# Reviewing a minibinder against a bacterial DUF4242 domain-containing protein

This site on a bacterial DUF4242 domain-containing protein asks a binder to cover hydrophobic side chains while also satisfying the exposed backbone of glycine-containing loops and several nearby acidic groups.

Target sequence: MPRYIIERDLVGAGALSGAELQAIARKSCEVLDGLGPKVQWQESFVTDDKIYCVYIAPDEASIRRHGELGGFPVTRVAQVKNVIGPTTAESAAA

Starting minibinder, 89 residues: SVREKVERYERKYRVGDNVPPAFYKPILIGVMRELASLGVEEYRRLGREAFAAVLEGARKRLSPEEYEEARRSAAAELRKLIREHAAAQ

Predicted structure:
């Protein structure tokens, strides 16, 4: 099942407190409970002015529906085609 | 105007039916960044106007309990931003 990275523009996201982030996360989980098991939130990275979310989902439409139901902005959705890291450089494949 | 700036951030963040109460703090932060070049007195004055406008939008959309949460969060942030701005002058 495809993996997606979602960009959510939110100026000042880095100023959200732990309690505020917990409340946002609970809302996300409630929405996901209603959508069923095919939409899986993996993790989110909160920066100064943007939240980057990693999801496994069948399509982009289900990701946008989650955002609509939870009130989460969806600025951009990108399907992950490959993942690389330091071990990729060391793979001898032979 | 400050009100127009608040409305622009509300649209940018798709503030509407289901937005979490915590997202009203980012709206305030966004507006206050646009005011950052002002002197201490004007920043404080317009910051209070921005806060009132953010809360006006929150009151239209949130339940009473959610509204109070948003108000507390934004009020604390406004105080922090005013303090930091003054210290940076």
């Amino acid at each position: 099942m495809p993996r997606y990275i979602i960009e959510r523009d939110l100026v000042g996201a880095g100023a959200l407190s732990g309690a505020e982030l917990q409340a946002i996360a609970r809302k996300s989980c409630e929405v996901l409970d209603g959508l069923g098991p095919k939409v899986q939130w993996q993790e989110s990275f909160v920066t100064d002015d943007k939240i980057y979310c990693v999801y496994i989902a069948p399509d982009e439409a289900s990701i946008r529906r989650h955002g609509e139901l939870g009130g989460f902005p969806v600025t951009r959705v990108a399907q992950v085609k490959n993942v690389i890291g330091p071990t990729t450089a060391e793979s001898a494949a032979a | 105007s400050v009100r127009e700036k608040v409305e622009r951030y509300e649209r940018k963040y798709r503030v509407g039916d289901n937005v979490p109460p915590a997202f009203y703090k980012p709206i305030l932060i966004g507006v206050m960044r646009e005011l950052a070049s002002l002197g201490v007195e004007e920043y404080r004055r317009l910051g209070r106007e921005a806060f009132a406008a953010v809360l006006e939008g929150a009151r239209k959309r949130l339940s009473p309990e959610e509204y109070e949460e948003a108000r507390r969060s934004a009020a604390a942030e406004l105080r922090k931003l005013i303090r930091e701005h003054a210290a940076a002058q």

All structures and effects described here come from computation, not from experiment.

At the start, binder helix 2 lays A22, F23 and P26 across a patch that includes target L10, L16, I24 and F72. Binder K25 and R33 form salt bridges with target E20 and D49, respectively, while binder Y13 and N18 hydrogen-bond to the target backbone.

## 1. R14V, K25T and P26V

With R14V, K25T and P26V, the predicted interaction loses strength against the starting design. Binder K25 packs against target L16, bonds to the backbone of target A15 and pairs with target E20, whereas the shorter, neutral threonine only grazes that glutamate. Binder V26 adds contact with target V11, and loop position 14 loses its faint contacts. The lost salt bridge is a plausible cost, but the changes are not separated here.

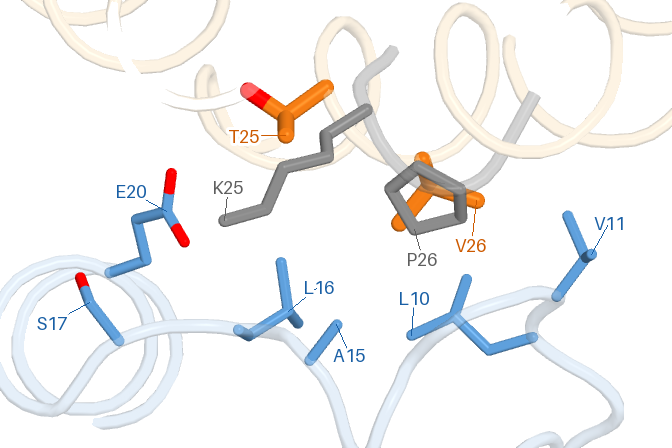
P26V and K25T near target L10, L16 and E20, with old side chains gray, new ones orange and target residues blue. The close-ups each come from a single predicted structure, whose polar contacts are dashed; some don't hold up in repeat predictions, and the text doesn't count them.

## 2. P20Q, A22I and E77Q

P20Q, A22I and E77Q leave predicted affinity about as it is. Binder loop position 20 trades target G71 and F72 for target I24 and a hydrogen bond to the target G70 backbone. The larger I22 reaches target L16, but binder F23 loses target I24, and position 77 stays uninvolved. Gains and losses may cancel, and the starting design stays.

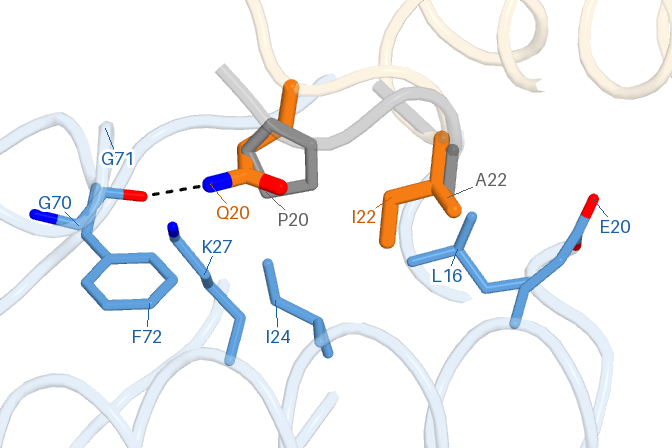
P20Q and A22I beside target L16, I24, G70 and F72.

## 3. R14K, I29N and S73Y

Incorporating R14K, I29N and S73Y is expected to reduce affinity sharply. No reliable bound arrangement emerges, so only the old contacts offer clues. Asparagine puts a polar group where binder I29 rests on target G12, and tyrosine may be too large to keep the hydrogen bond from S73, in binder helix 4, to target E20.

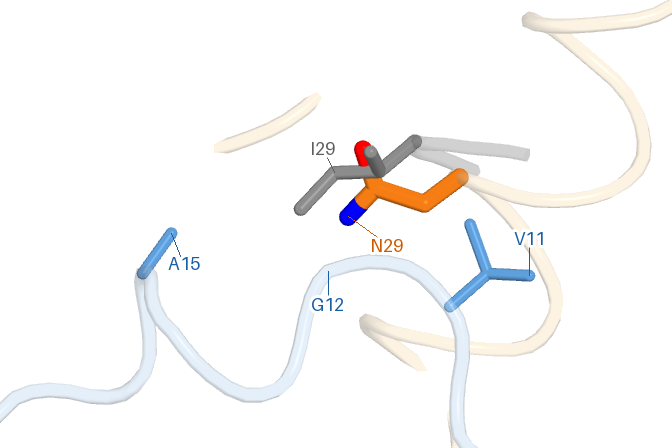
I29N beside target V11, G12 and A15.

## 4. L55M

Built from the starting design, the L55M variant is predicted to be the stronger binder. Neither side chain at this helix 3 position makes lasting contact with the target. Elsewhere, binder V15 gains packing against target F72, and binder N18 against target G71, which suggests an indirect effect on the binder loop. L55M is carried forward.

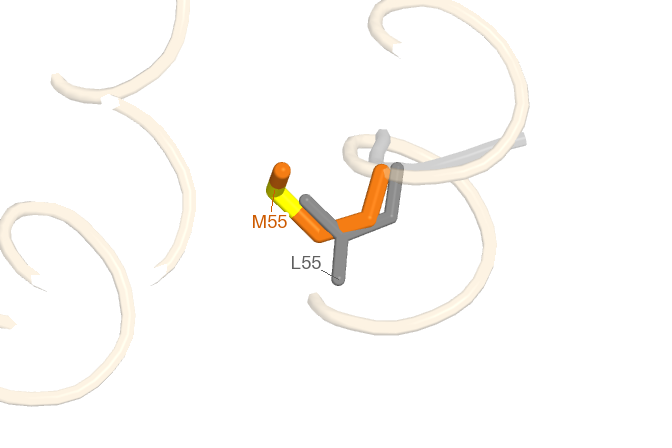
L55M, with no target residue close enough to draw.

## 5. Y9K, N18D and A22P

For Y9K, N18D and A22P, the modelled consequence is a loss in binding against the best design so far. Binder position 9 loses its light touch on target V11, D18 leaves target G71, and P22 exchanges target E20 for target A23. Binder V15 also loses target E68, G71 and F72, so a displaced loop may be responsible.

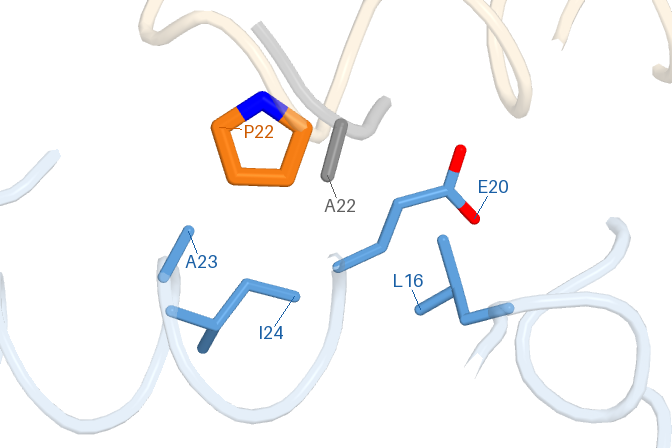
A22P beside target L16, E20, A23 and I24.

## 6. E77M

The E77M variant's predicted interaction keeps roughly the strength of the best design so far. Glutamate and methionine both merely brush target A15 from binder helix 4, so removing the charge appears to matter little. The change is not kept here.

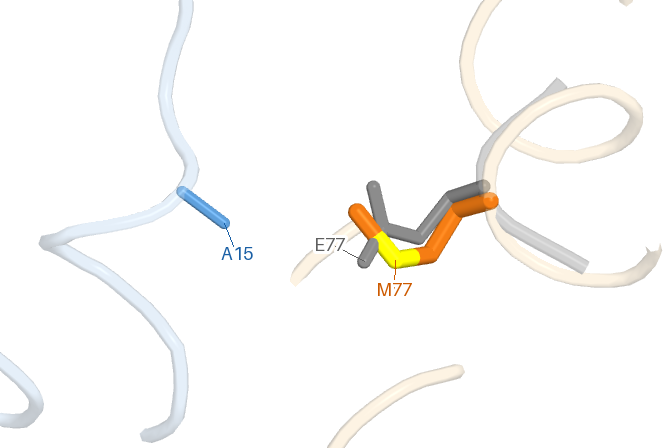
E77M beside target A15.

## 7. Y13L, I29L and G30N

Y13L, I29L and G30N greatly weaken predicted affinity. In binder helix 1, leucine retains packing against target L10 but lacks the hydroxyl of tyrosine, and the hydrogen bond to the target V11 backbone disappears. In helix 2, L29 sits more loosely on target G12, while N30 presses against target V11. Any of these could disturb the fit along this target loop.

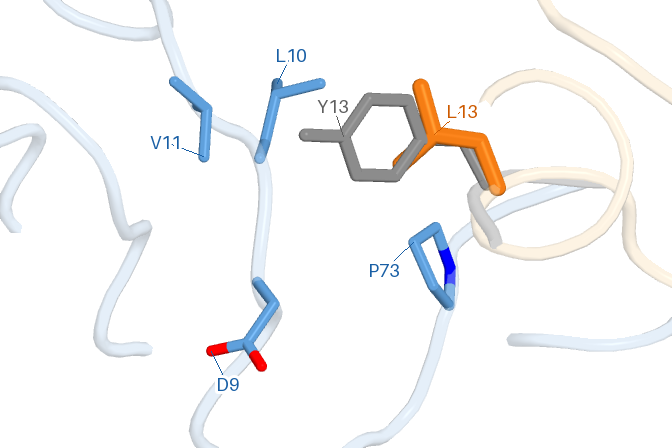
Y13L beside target D9, L10, V11 and P73.

## 8. A22G, I29V and G30I

Incorporating A22G, I29V and G30I is expected to reduce affinity severely, and the complex cannot be placed with confidence. Two of these helix 2 changes trim side chains that meet the target, A22 at target E20 and I24, and I29 at target G12. The third adds bulk close to target V11 and may crowd it.

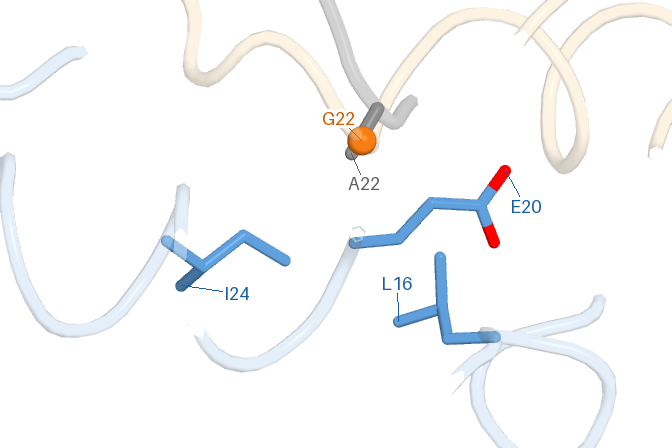
A22G beside target L16, E20 and I24.

## 9. V15E, I27V and V40P

The variant with V15E, I27V and V40P is predicted to bind more weakly than the best design so far. Binder V15 nestles against target E68, G71, F72 and P73. Glutamate keeps only target E68, whose like charge probably repels it. Binder positions 27 and 40 lie off the interface, though proline could also strain helix 3.

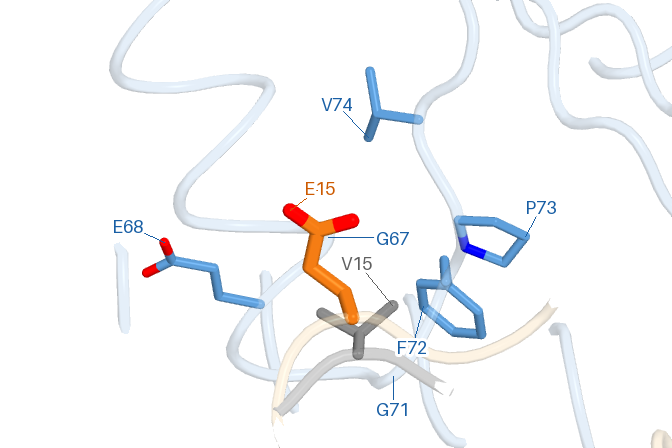
V15E beside target E68, G71, F72 and P73.

## 10. P26V

For P26V alone, the computed result is a large loss in binding. Valine meets target L10 and L16 just as proline does, but binder V15 loses target E68, G71 and F72. Valine branches close to the backbone and may shift how helix 2 sits, at a cost that new contacts from binder N18 and P20 do not repay.

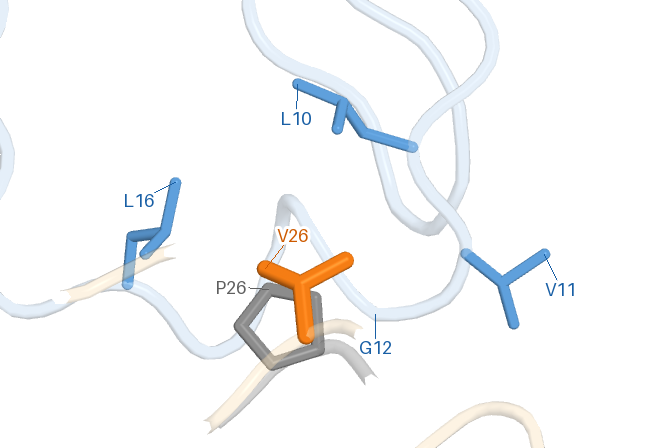
P26V beside target L10, V11, G12 and L16.

## 11. P26W

With P26W, the predicted interaction loses much of its strength against the best design so far. No trustworthy complex emerges. The likely reason is that the indole ring is too large for the space proline occupies by target L10 and L16.

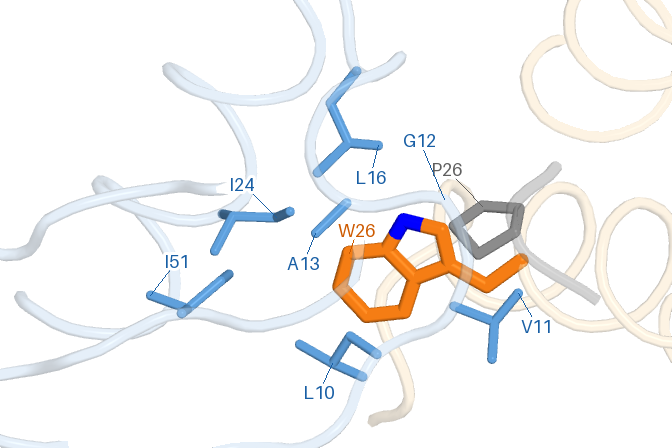
P26W among target L10, L16, I24 and I51.

## 12. E77D

E77D weakens predicted affinity. The shorter acid gives up a faint touch on target A15, which hardly explains the result. Aspartate's poorer tendency to form helices may contribute.

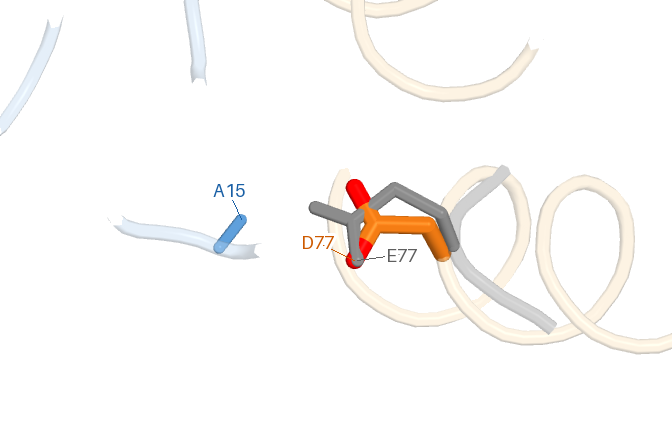
E77D beside target A15.

## 13. V19M, P20E and P26L

Incorporating V19M, P20E and P26L is expected to boost affinity. Binder L26 keeps target L10 and L16 and extends to target G12 and A13, apparently filling the space more fully. In the binder loop, M19 grazes target G71, E20 lies against target I24 and F72, and N18 gains a hydrogen bond to the target E68 backbone. Binder F23 loses target I24. No single change can take the credit, and all three are carried forward.

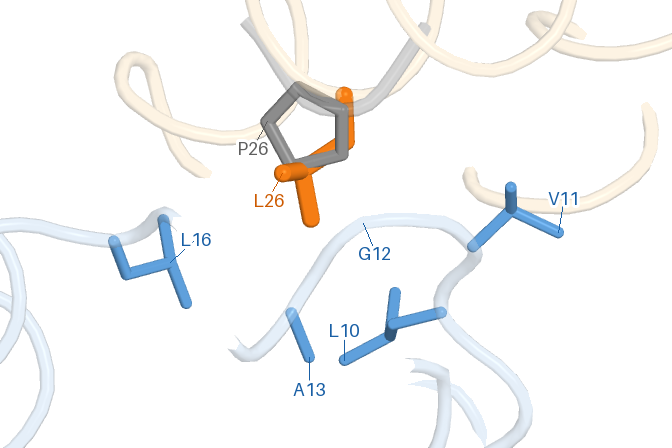
P26L beside target L10, G12, A13 and L16.

## 14. L26F

Built from the best design so far, the L26F variant is predicted to be a much weaker binder. The ring reaches the same target residues as leucine, but binder K25 loses its bond to the target A15 backbone, A22 loses target E20, and V15 loses target P73. The extra bulk may push these neighbors out of place. A new salt bridge from binder K12 to target D9 does not compensate.

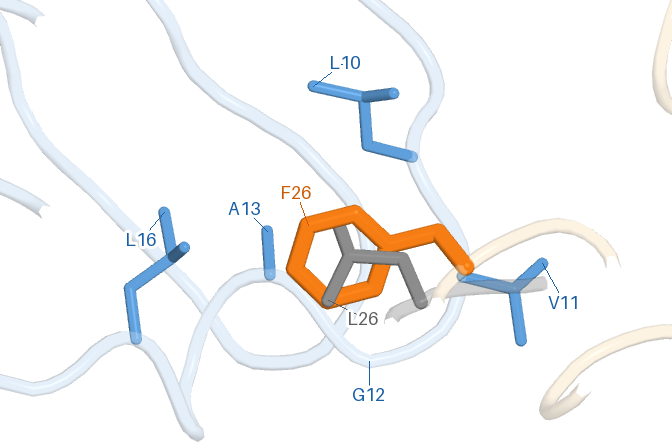
L26F beside target L10, G12, A13 and L16.

## 15. M19V, E20A and R79E

For binder changes M19V, E20A and R79E, the modelled consequence is a loss in binding. Alanine only skims target I24 and leaves target F72, while binder V15 again loses target E68, G71 and F72. Looser loop packing seems to outweigh gains elsewhere, including a hydrogen bond from binder N18 to target K27. Position 79 in binder helix 4 stays off the interface.

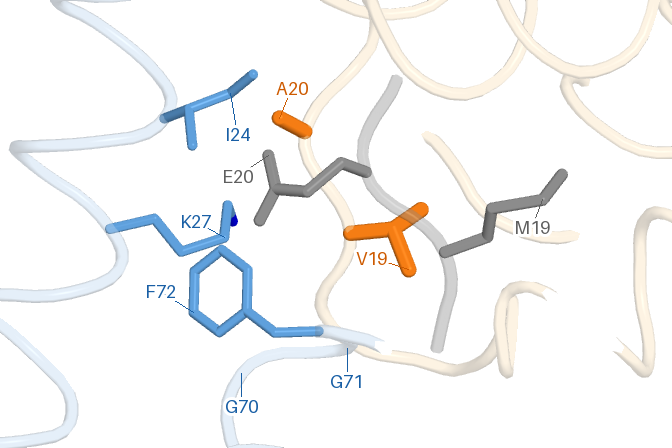
Binder E20A and M19V beside target I24, K27, G71 and F72.

## 16. V6A, E69R and E77M

With V6A, E69R and E77M, the predicted interaction gains strength over the best design so far. The contacts do not explain why: binder positions 6 and 69 make no lasting contact, and 77 still only brushes target A15. A less negative binder might suit this acidic site, although E77M alone makes little difference in design 6. All three changes are kept.

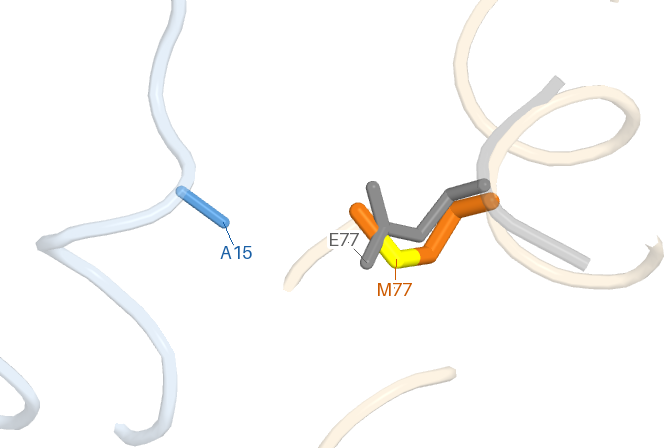
E77M next to target A15.

## 17. V15A, K25Y and L26K

V15A, K25Y and L26K drastically weaken predicted affinity, leaving no dependable bound model. Judging from the old contacts, alanine shrinks the side chain against target F72, tyrosine cannot form the salt bridge to target E20, and lysine brings charge between target L10 and L16. Their separate costs are unknown.

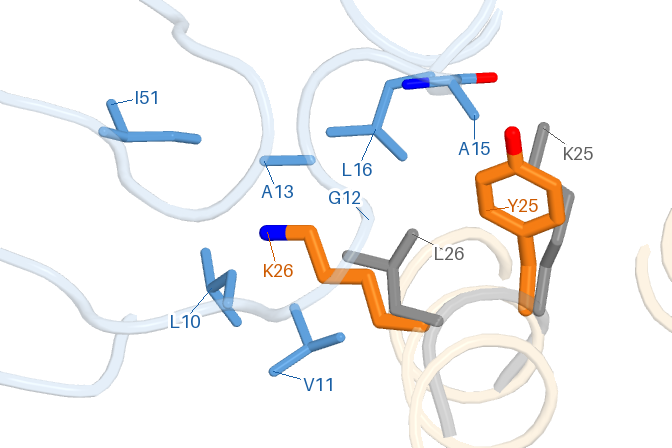
L26K and K25Y, laid onto the earlier design's pose, near target L10, A15 and L16.

## What this target wants

The best design overall is design 16, which is predicted to bind far better than the start. It carries V6A, V19M, P20E, P26L, L55M, E69R and E77M.

Final sequence: SVREKAERYERKYRVGDNMEPAFYKLILIGVMRELASLGVEEYRRLGREAFAAVMEGARKRLSPEEYERARRSAAAMLRKLIREHAAAQ

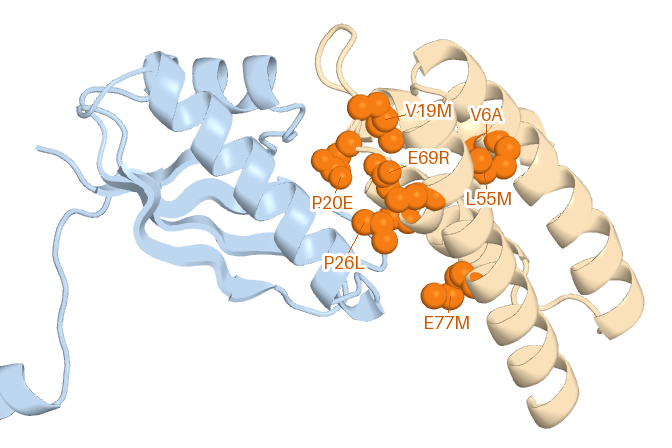
The final complex, with the target pale blue, the binder pale orange and side chains that differ from the start as orange spheres.

The predictions favor a closely fitted hydrophobic face on binder helix 2, with F23 against target L10 and P73, I29 on target G12, and leucine at 26 against target L10 and L16. Proline is workable at 26, but valine, phenylalanine and tryptophan each fare much worse as single changes. Binder V15 provides a second hydrophobic anchor near target F72, and designs that loosen it repeatedly have lower predicted affinity.

Around this core, the favored design keeps Y13 and N18 bonded to the target backbone, K25 and S73 engaging target E20, and R33 paired with target D49. Its E20 lies along target I24. Support for these residues comes from modelled contacts and grouped changes, and F23 and R33 are never varied.

With the same caution about grouped changes, the predictions argue against acids at binder positions 15 and 18, charge at 26, and anything that enlarges G30. Positions away from the interface also deserve attention, since L55M improves predicted binding without lasting contact with the target.